Interviewer: The target is an RNA polymerase ECF-type sigma factor from Flavobacteriaceae: MIADKEYEILELLKVPHSTEAGYRMLLKEFQEQLYWQIRKLVIDHDDAHDVLQNVFVKVFKGIKNFKGDSKLSSWLYRIAYNESMTFLTKKKETASNK

The starting minibinder is: DDDDDDDDDDEEADRRFQALLRRIRRRLRRKLGLNEREMLRLTRALQMVFIRYRQAAAQGTANPRTIRRIVKEALDRFFPDFRERRRRRRRRR

Folding the sequences together gives this model.
């Protein structure tokens, strides 16, 4: 089996003593890409960082259940898109109520 | 397993902690005038703080003293880098 960055990240996350290293590598490889993807949808800088934080909370909670049926990057991008849409929907609802 | 997230008290505690981290990030950006690269570094540091908080919570060691230490260690690492970056800047905006 040939390892790549996604495989290495997932292998590190399987073992408790290397979990932090796995998350650190995940952030190193993907955080900025996801940030700029979010910025295409969420214009404000602070809001985009809020969304980015929410994305990685969901990633950290859900990555244990990631089965490898798809590329890790595809899964990450889907979460970022969904969190951006959720943010935009909540922002519209708050604005219409105020 | 997402079942671990069905505990309302744990999920609420996570939201409160995330809200704290958001407030810290927004305050530091305003107070220090952070640029995009500095903001990405700060956000990454705070994301690692959340991971360490979750690990401490899973081990039953997420008491206020440990949480403060985790946050302080992350911010101390960020502050020296910001001070050095500020001294290297030549222009004002």
């Amino acid at each position: 089996m040939i390892a790549d960055k996604e495989y290495e990240i997932l292998e590190l996350l399987k073992v408790p003593h290397s979990t932090e290293a796995g998350y650190r590598m995940l952030l190193k490889e993907f955080q900025e890409q996801l940030y700029w993807q979010i910025r295409k949808l969420v214009i404000d800088h602070d809001d985009a960082h809020d969304v980015l934080q929410n994305v990685f909370v969901k990633v950290f909670k859900g990555i244990k259940n990631f089965k490898g049926d798809s590329k890790l990057s595809s899964w990450l991008y889907r979460i970022a898109y969904n969190e951006s849409m959720t943010f935009l929907t909540k922002k519209k609802e708050t604005a219409s109520n105020k | 397993d997402d079942d671990d997230d069905d505990d309302d008290d744990d999920e609420e505690a996570d939201r409160r902690f995330q809200a704290l981290l958001r407030r810290i990030r927004r305050r530091l950006r305003r107070k220090l005038g952070l640029n995009e690269r500095e903001m990405l570094r700060l956000t990454r540091a705070l994301q690692m703080v959340f991971i360490r908080y979750r690990q401490a919570a899973a081990q039953g060691t997420a008491n206020p003293r440990t949480i403060r230490r985790i946050v302080k260690e992350a911010l101390d690492r960020f502050f020296p880098d910001f001070r050095e970056r500020r001294r290297r800047r030549r222009r004002r905006r």

Designer: All structures and outcomes here come from comparing computed predictions, not from measurements.

Interviewer: What do the binder substitutions R22V, R26S and R29E do? On the first helix, R22 rests against target D50, R26 forms salt bridges with D46, D47 and D50, and R29 pairs with D46.

Designer: Predicted binding is much weaker. V22 only grazes the target, S26 loses contact, and E29 puts negative charge beside target D46. This acidic patch probably needs positive partners.

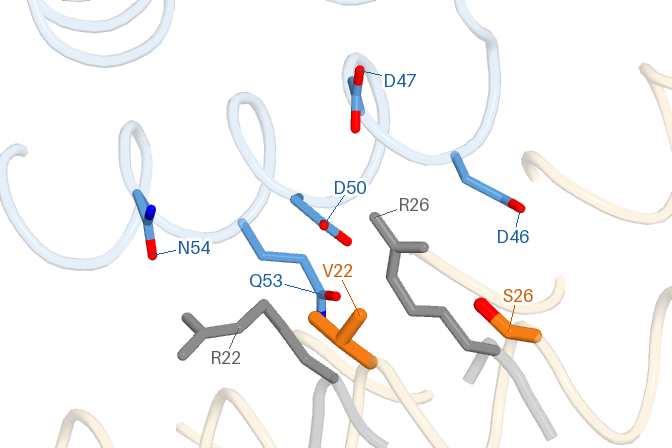
R26S and R22V near target D46, D47 and D50, with old side chains gray, new ones orange and target residues blue. Dashes in these pictures mark polar contacts in a single prediction; a bond that most other predictions lack is treated as absent in the text.

Interviewer: And T43G, Q47F and N63T? On the second helix, T43 hydrogen-bonds to target H49, while Q47 lies against L27, F56 and F60 and bonds to Q31. Loop residue N63 has no steady contact.

Designer: Together they are expected to help, and this variant becomes the incumbent. F47 nestles among target Y23, L27, F56 and F60, while G43 skims Q31. An aromatic ring plausibly suits that hydrophobic patch, though no substitution is isolated.

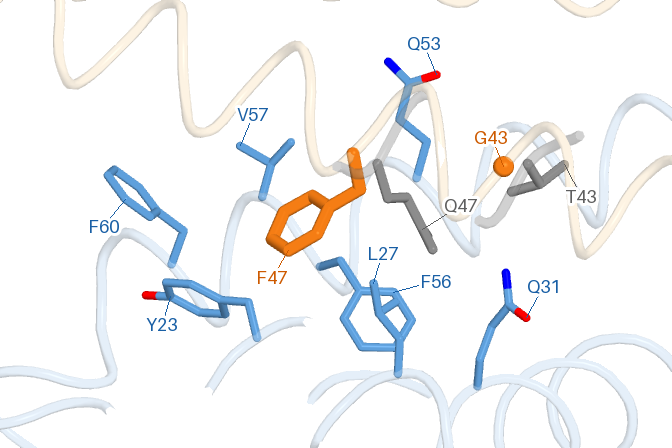
Q47F and T43G with target Y23, L27, Q31, F56 and F60.

Interviewer: What about D14T, R29K and M48I? Binder D14 brushes target K61, R29 pairs with D46, and M48 lies against E20 and R24.

Designer: Predicted binding is about the same, so the incumbent stays. T14 makes no contact, but K29 and I48 keep their predecessors' partners, suggesting that similar chemistry suffices.

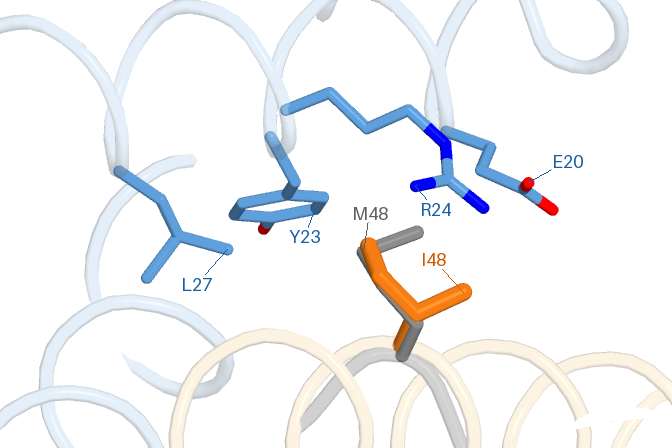
M48I beside target E20 and R24.

Interviewer: Suppose D14T and M48I come with A74V, at a third-helix position without target contact?

Designer: The prediction hardly moves, and none is kept. I48 still meets target E20 and R24, T14 grazes V57, and V74 stays off the interface.

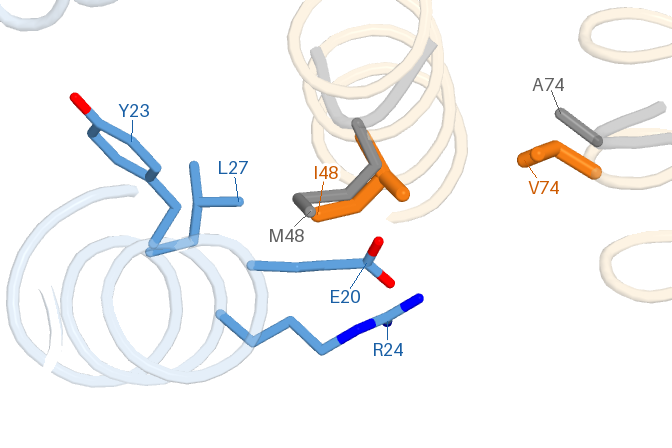
M48I and A74V, with target E20 and R24.

Interviewer: How do R26L, F50V and R52E fare? R26 bridges to target D47 and D50, F50 covers V57 and F60, and R52 pairs with E20.

Designer: They are predicted to weaken binding greatly. L26 has no salt bridges, V50 falls short of the target, and E52 faces the like charge of target E20. Any of these could contribute.

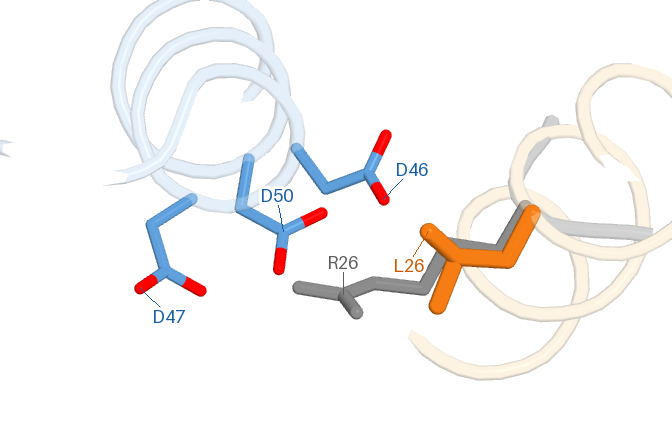
R26L near target D46, D47 and D50.

Interviewer: Take E36Q, R44F and R52I. E36 bonds to target Y35, H45 and H49 and pairs with R39, R44 touches L27 and Q31, and R52 pairs with E20.

Designer: That variant is computed to be unfavorable. Q36 merely leans on target Y35 and W36, F44 meets R24 and L27, and I52 disengages. Removing the charges at binder positions 36 and 52 may be the cost.

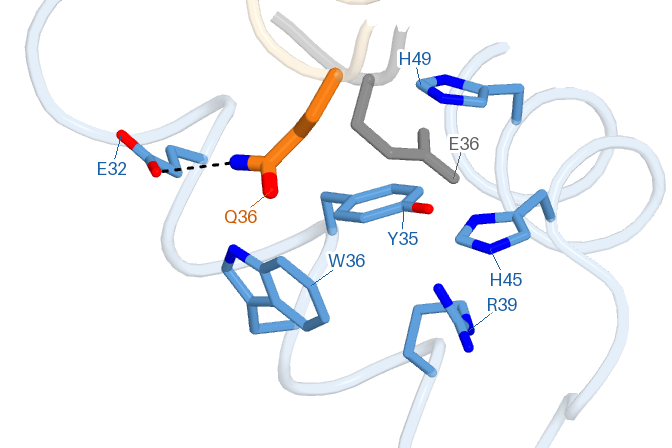
E36Q among target Y35, R39, H45 and H49.

Interviewer: And R29K, I51V and Q55R? R29 pairs with target D46, I51 sits against Y23 and F60, and Q55 skims E20.

Designer: No real change is expected, and the incumbent stands. K29 and V51 preserve those contacts, while R55 bonds to target E20 and the P16 backbone. Binder E36 loses its bridge to target R39, perhaps offsetting that gain.

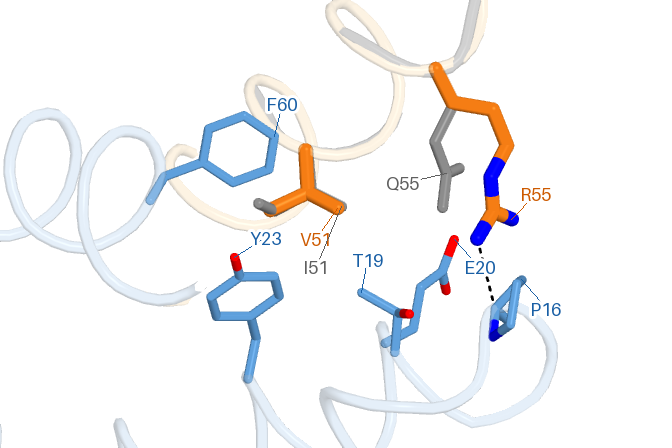
I51V and Q55R with target P16, E20, Y23 and F60.

Interviewer: What of R22K, E36D and R52K? The old residues contact target D50, the cluster around H45, and E20, respectively.

Designer: Predicted binding holds level, so they are not adopted. K22 adds a hydrogen bond to target N54, D36 keeps only H45, and K52 just brushes E20. Retaining the charges may matter more than retaining every contact.

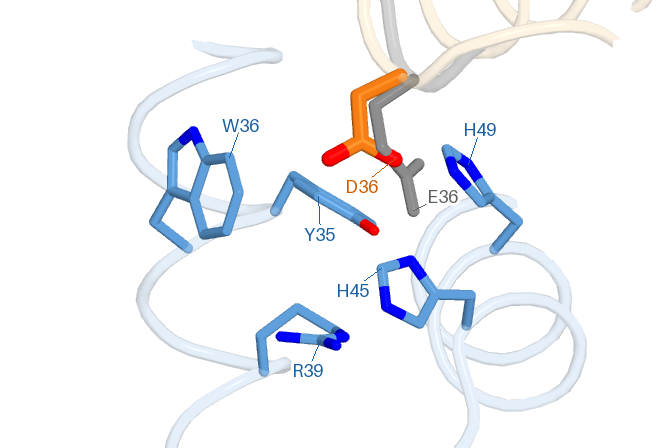
E36D near target Y35, R39, H45 and H49.

Interviewer: Consider R26S, M39L and R44S. R26 engages the target's acidic patch, M39 touches H49, and R44 meets L27 and Q31.

Designer: These are expected to hurt. L39 still touches target H49 and S44 bonds to Q31, but S26 contacts nothing. Its lost salt bridges are a likely cause.

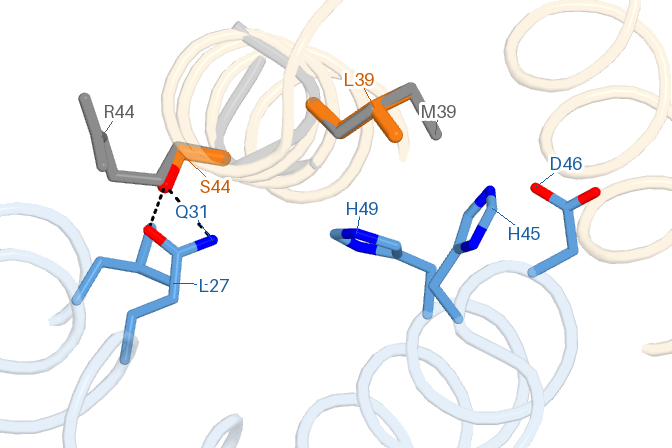
R44S and M39L with target L27, Q31 and H49.

Interviewer: What happens with R22K, F47W and Q55F? R22 touches target D50, F47 occupies the hydrophobic patch, and Q55 grazes E20.

Designer: Predicted binding is weaker. W47 bonds to the backbone of target F56 but loses F60, and F55 reaches T19. Since R22K appeared in a neutral variant, I suspect one of the new rings.

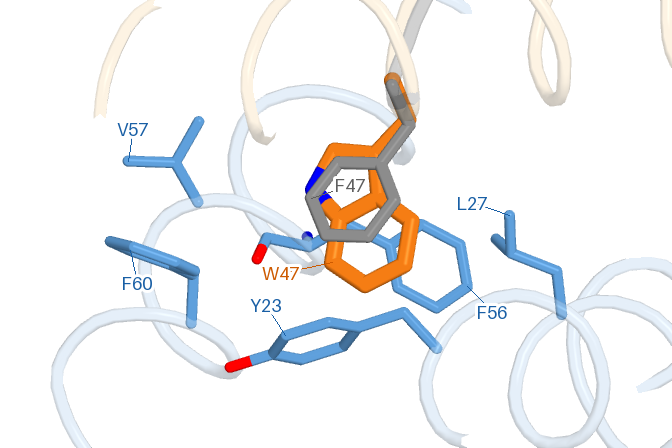
F47W among target Y23, L27, F56 and F60.

Interviewer: And R22T, G43Y and M48Y? R22 lies against target D50, G43 scarcely reaches Q31, and M48 meets E20 and R24.

Designer: The combination is computed to be highly unfavorable. T22 bonds to target Q53, Y48 keeps only E20, and Y43 presses against Q31, H49, L52, Q53 and F56. Binder R26 and E36 each lose a salt bridge, so bulk at 43 may displace the helices.

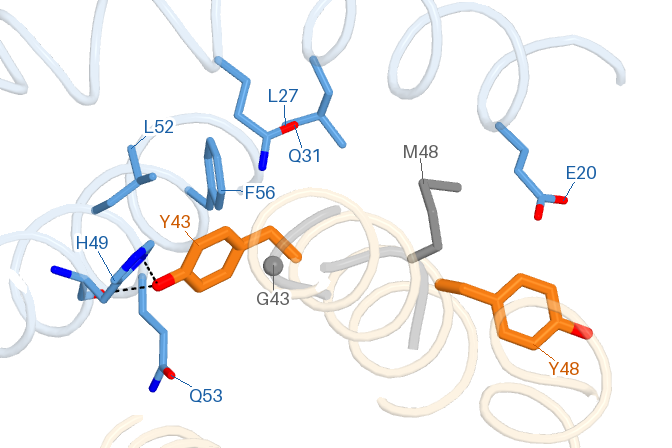
G43Y and M48Y with target E20, Q31, H49 and F56.

Interviewer: How about D14E, R22I and I51A? D14 skims target K61, R22 touches D50, and I51 contacts Y23 and F60.

Designer: They are predicted to weaken binding. E14 gains a salt bridge to target K61, but I22 shifts to Q53 and A51 loses Y23. The lost positive charge and hydrophobic surface probably outweigh that bridge.

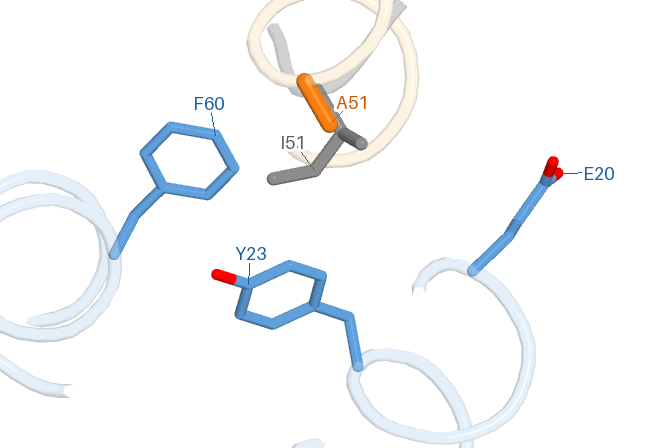
I51A beside target Y23 and F60.

Interviewer: What do D14T, R44E and F82L give? D14 brushes target K61, R44 rests on L27 and bonds to Q31, and F82 has no steady contact.

Designer: Predicted binding is stronger, making this the incumbent. E44 keeps only target L27, T14 and L82 contact nothing, and binder R52 now also packs against target E20. The contacts don't clearly explain the gain, though removing positive charge near target R24 might contribute.

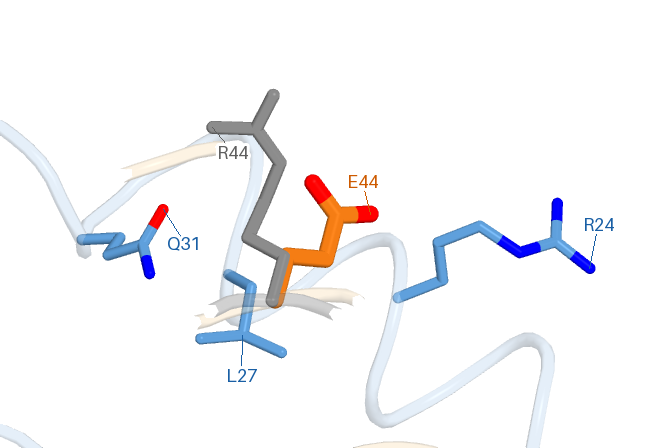
R44E near target R24, L27 and Q31.

Interviewer: From there, what about L40M, M48F and I51W? L40 touches target Q31, E32, Y35 and H49, M48 now meets Y23 and R24, and I51 contacts Y23 and F60.

Designer: This set is expected to hurt. M40 keeps the same partners, while both new rings reach target E20 and binder R52 loses its hold there. Crowding is a possible explanation.

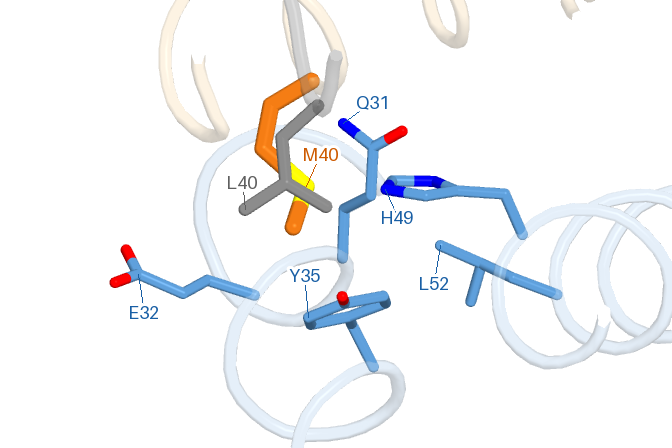
L40M among target Q31, E32, Y35 and H49.

Interviewer: And E44D, R52F and R54Q? E44 touches target L27, R52 pairs with E20, and R54 lies on F60.

Designer: Predicted binding is far weaker. D44 and Q54 retain those contacts, with D44 adding a bond to target Q31, but F52 hardly reaches E20. Lost positive charge at 52 seems the likeliest reason.

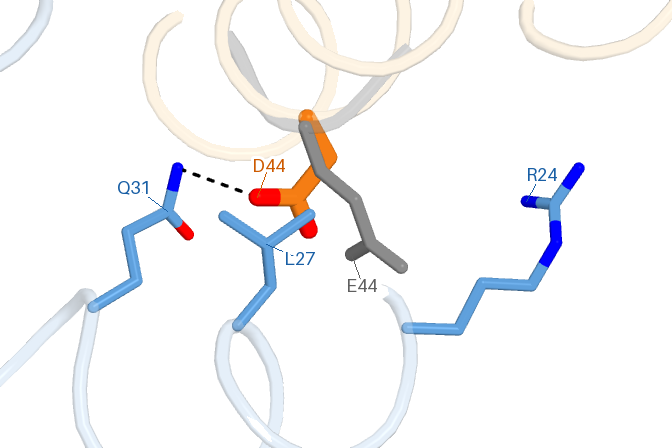
E44D beside target R24, L27 and Q31.

Interviewer: Where do R22E, E44Y and F50Q lead? R22 meets target D50, E44 touches L27, and F50 covers V57 and F60.

Designer: They are expected to hurt severely. Y44 keeps target L27, but E22 sets a negative charge against D50, and Q50 only grazes V57 and F60. Repulsion and poorer packing probably combine.

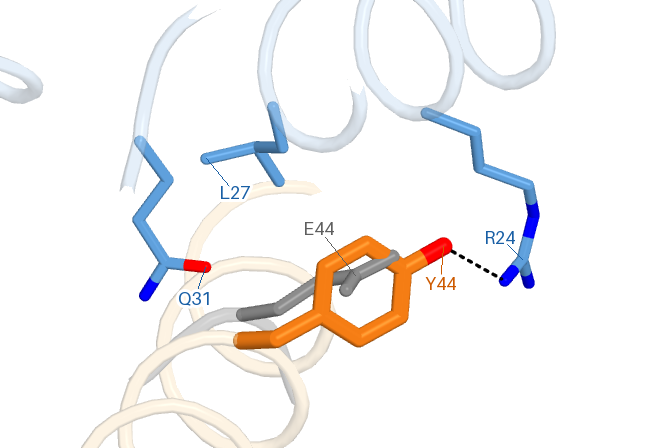
E44Y with target R24, L27 and Q31.

Interviewer: What about R22D, L40H and F47Y? R22 touches target D50, L40 spans Q31, E32, Y35 and H49, and F47 meets Y23, L27 and F56.

Designer: That is computed to be strongly unfavorable. D22 confronts target D50, H40 loses Q31 and H49, and Y47 leaves Y23 while gaining Q31, Q53 and F60. Binder R26 also loses contacts, so disruption at the acidic patch may contribute.

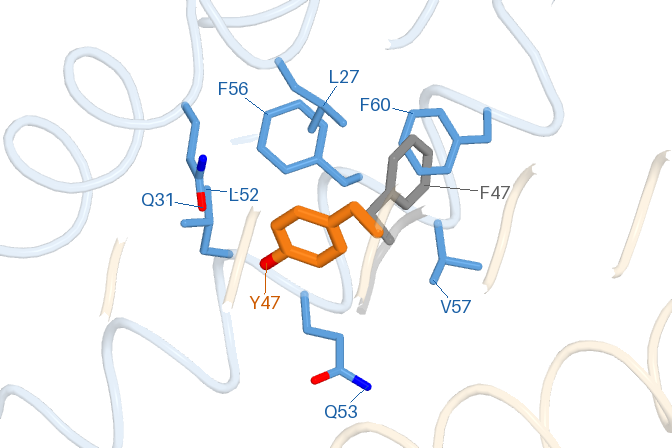
F47Y among target L27, Q31, Q53, F56 and F60.

Interviewer: And D4K, L21V and R37D? D4 has no steady contact, L21 skims target Q53, and R37 pairs with E32.

Designer: They are predicted to weaken binding. K4 remains unengaged, V21 settles against target Q53, and D37 loses the bridge to E32, plausibly the main cost.

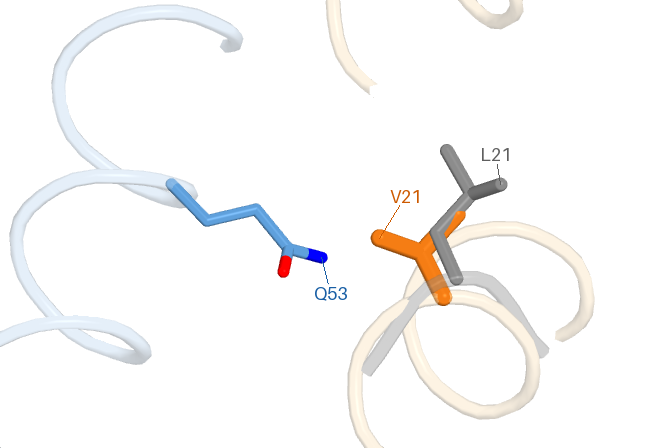
L21V beside target Q53.

Interviewer: Which design is best overall?

Designer: The incumbent carrying D14T, T43G, R44E, Q47F, N63T and F82L, with predicted binding much stronger than at the start: DDDDDDDDDDEEATRRFQALLRRIRRRLRRKLGLNEREMLRLGEALFMVFIRYRQAAAQGTATPRTIRRIVKEALDRFFPDLRERRRRRRRRR

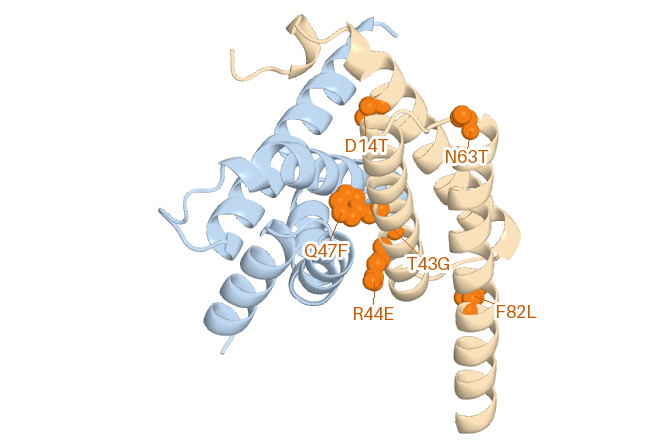
The final complex, with the target pale blue, the binder pale orange and substituted side chains as orange spheres.

Interviewer: What does this target want from a binder?

Designer: The predictions favor positive side chains at binder positions 22, 25, 26 and 29, facing target D46, D47 and D50. On the second helix, they favor phenylalanines at 47 and 50 and medium hydrophobic residues at 48 and 51, covering the target surface around Y23, L27, F56, V57 and F60. Binder L40 adds packing, supported by an acid at 36 near target H45 and R39, and by positive charges at 37 and 52 opposite target E32 and E20.

They disfavor acids facing the acidic patch, bulk at binder position 43, larger rings at 47, and removing the ring at 50 or the charge at 52. Because the substitutions come in groups, each single-position preference remains an inference.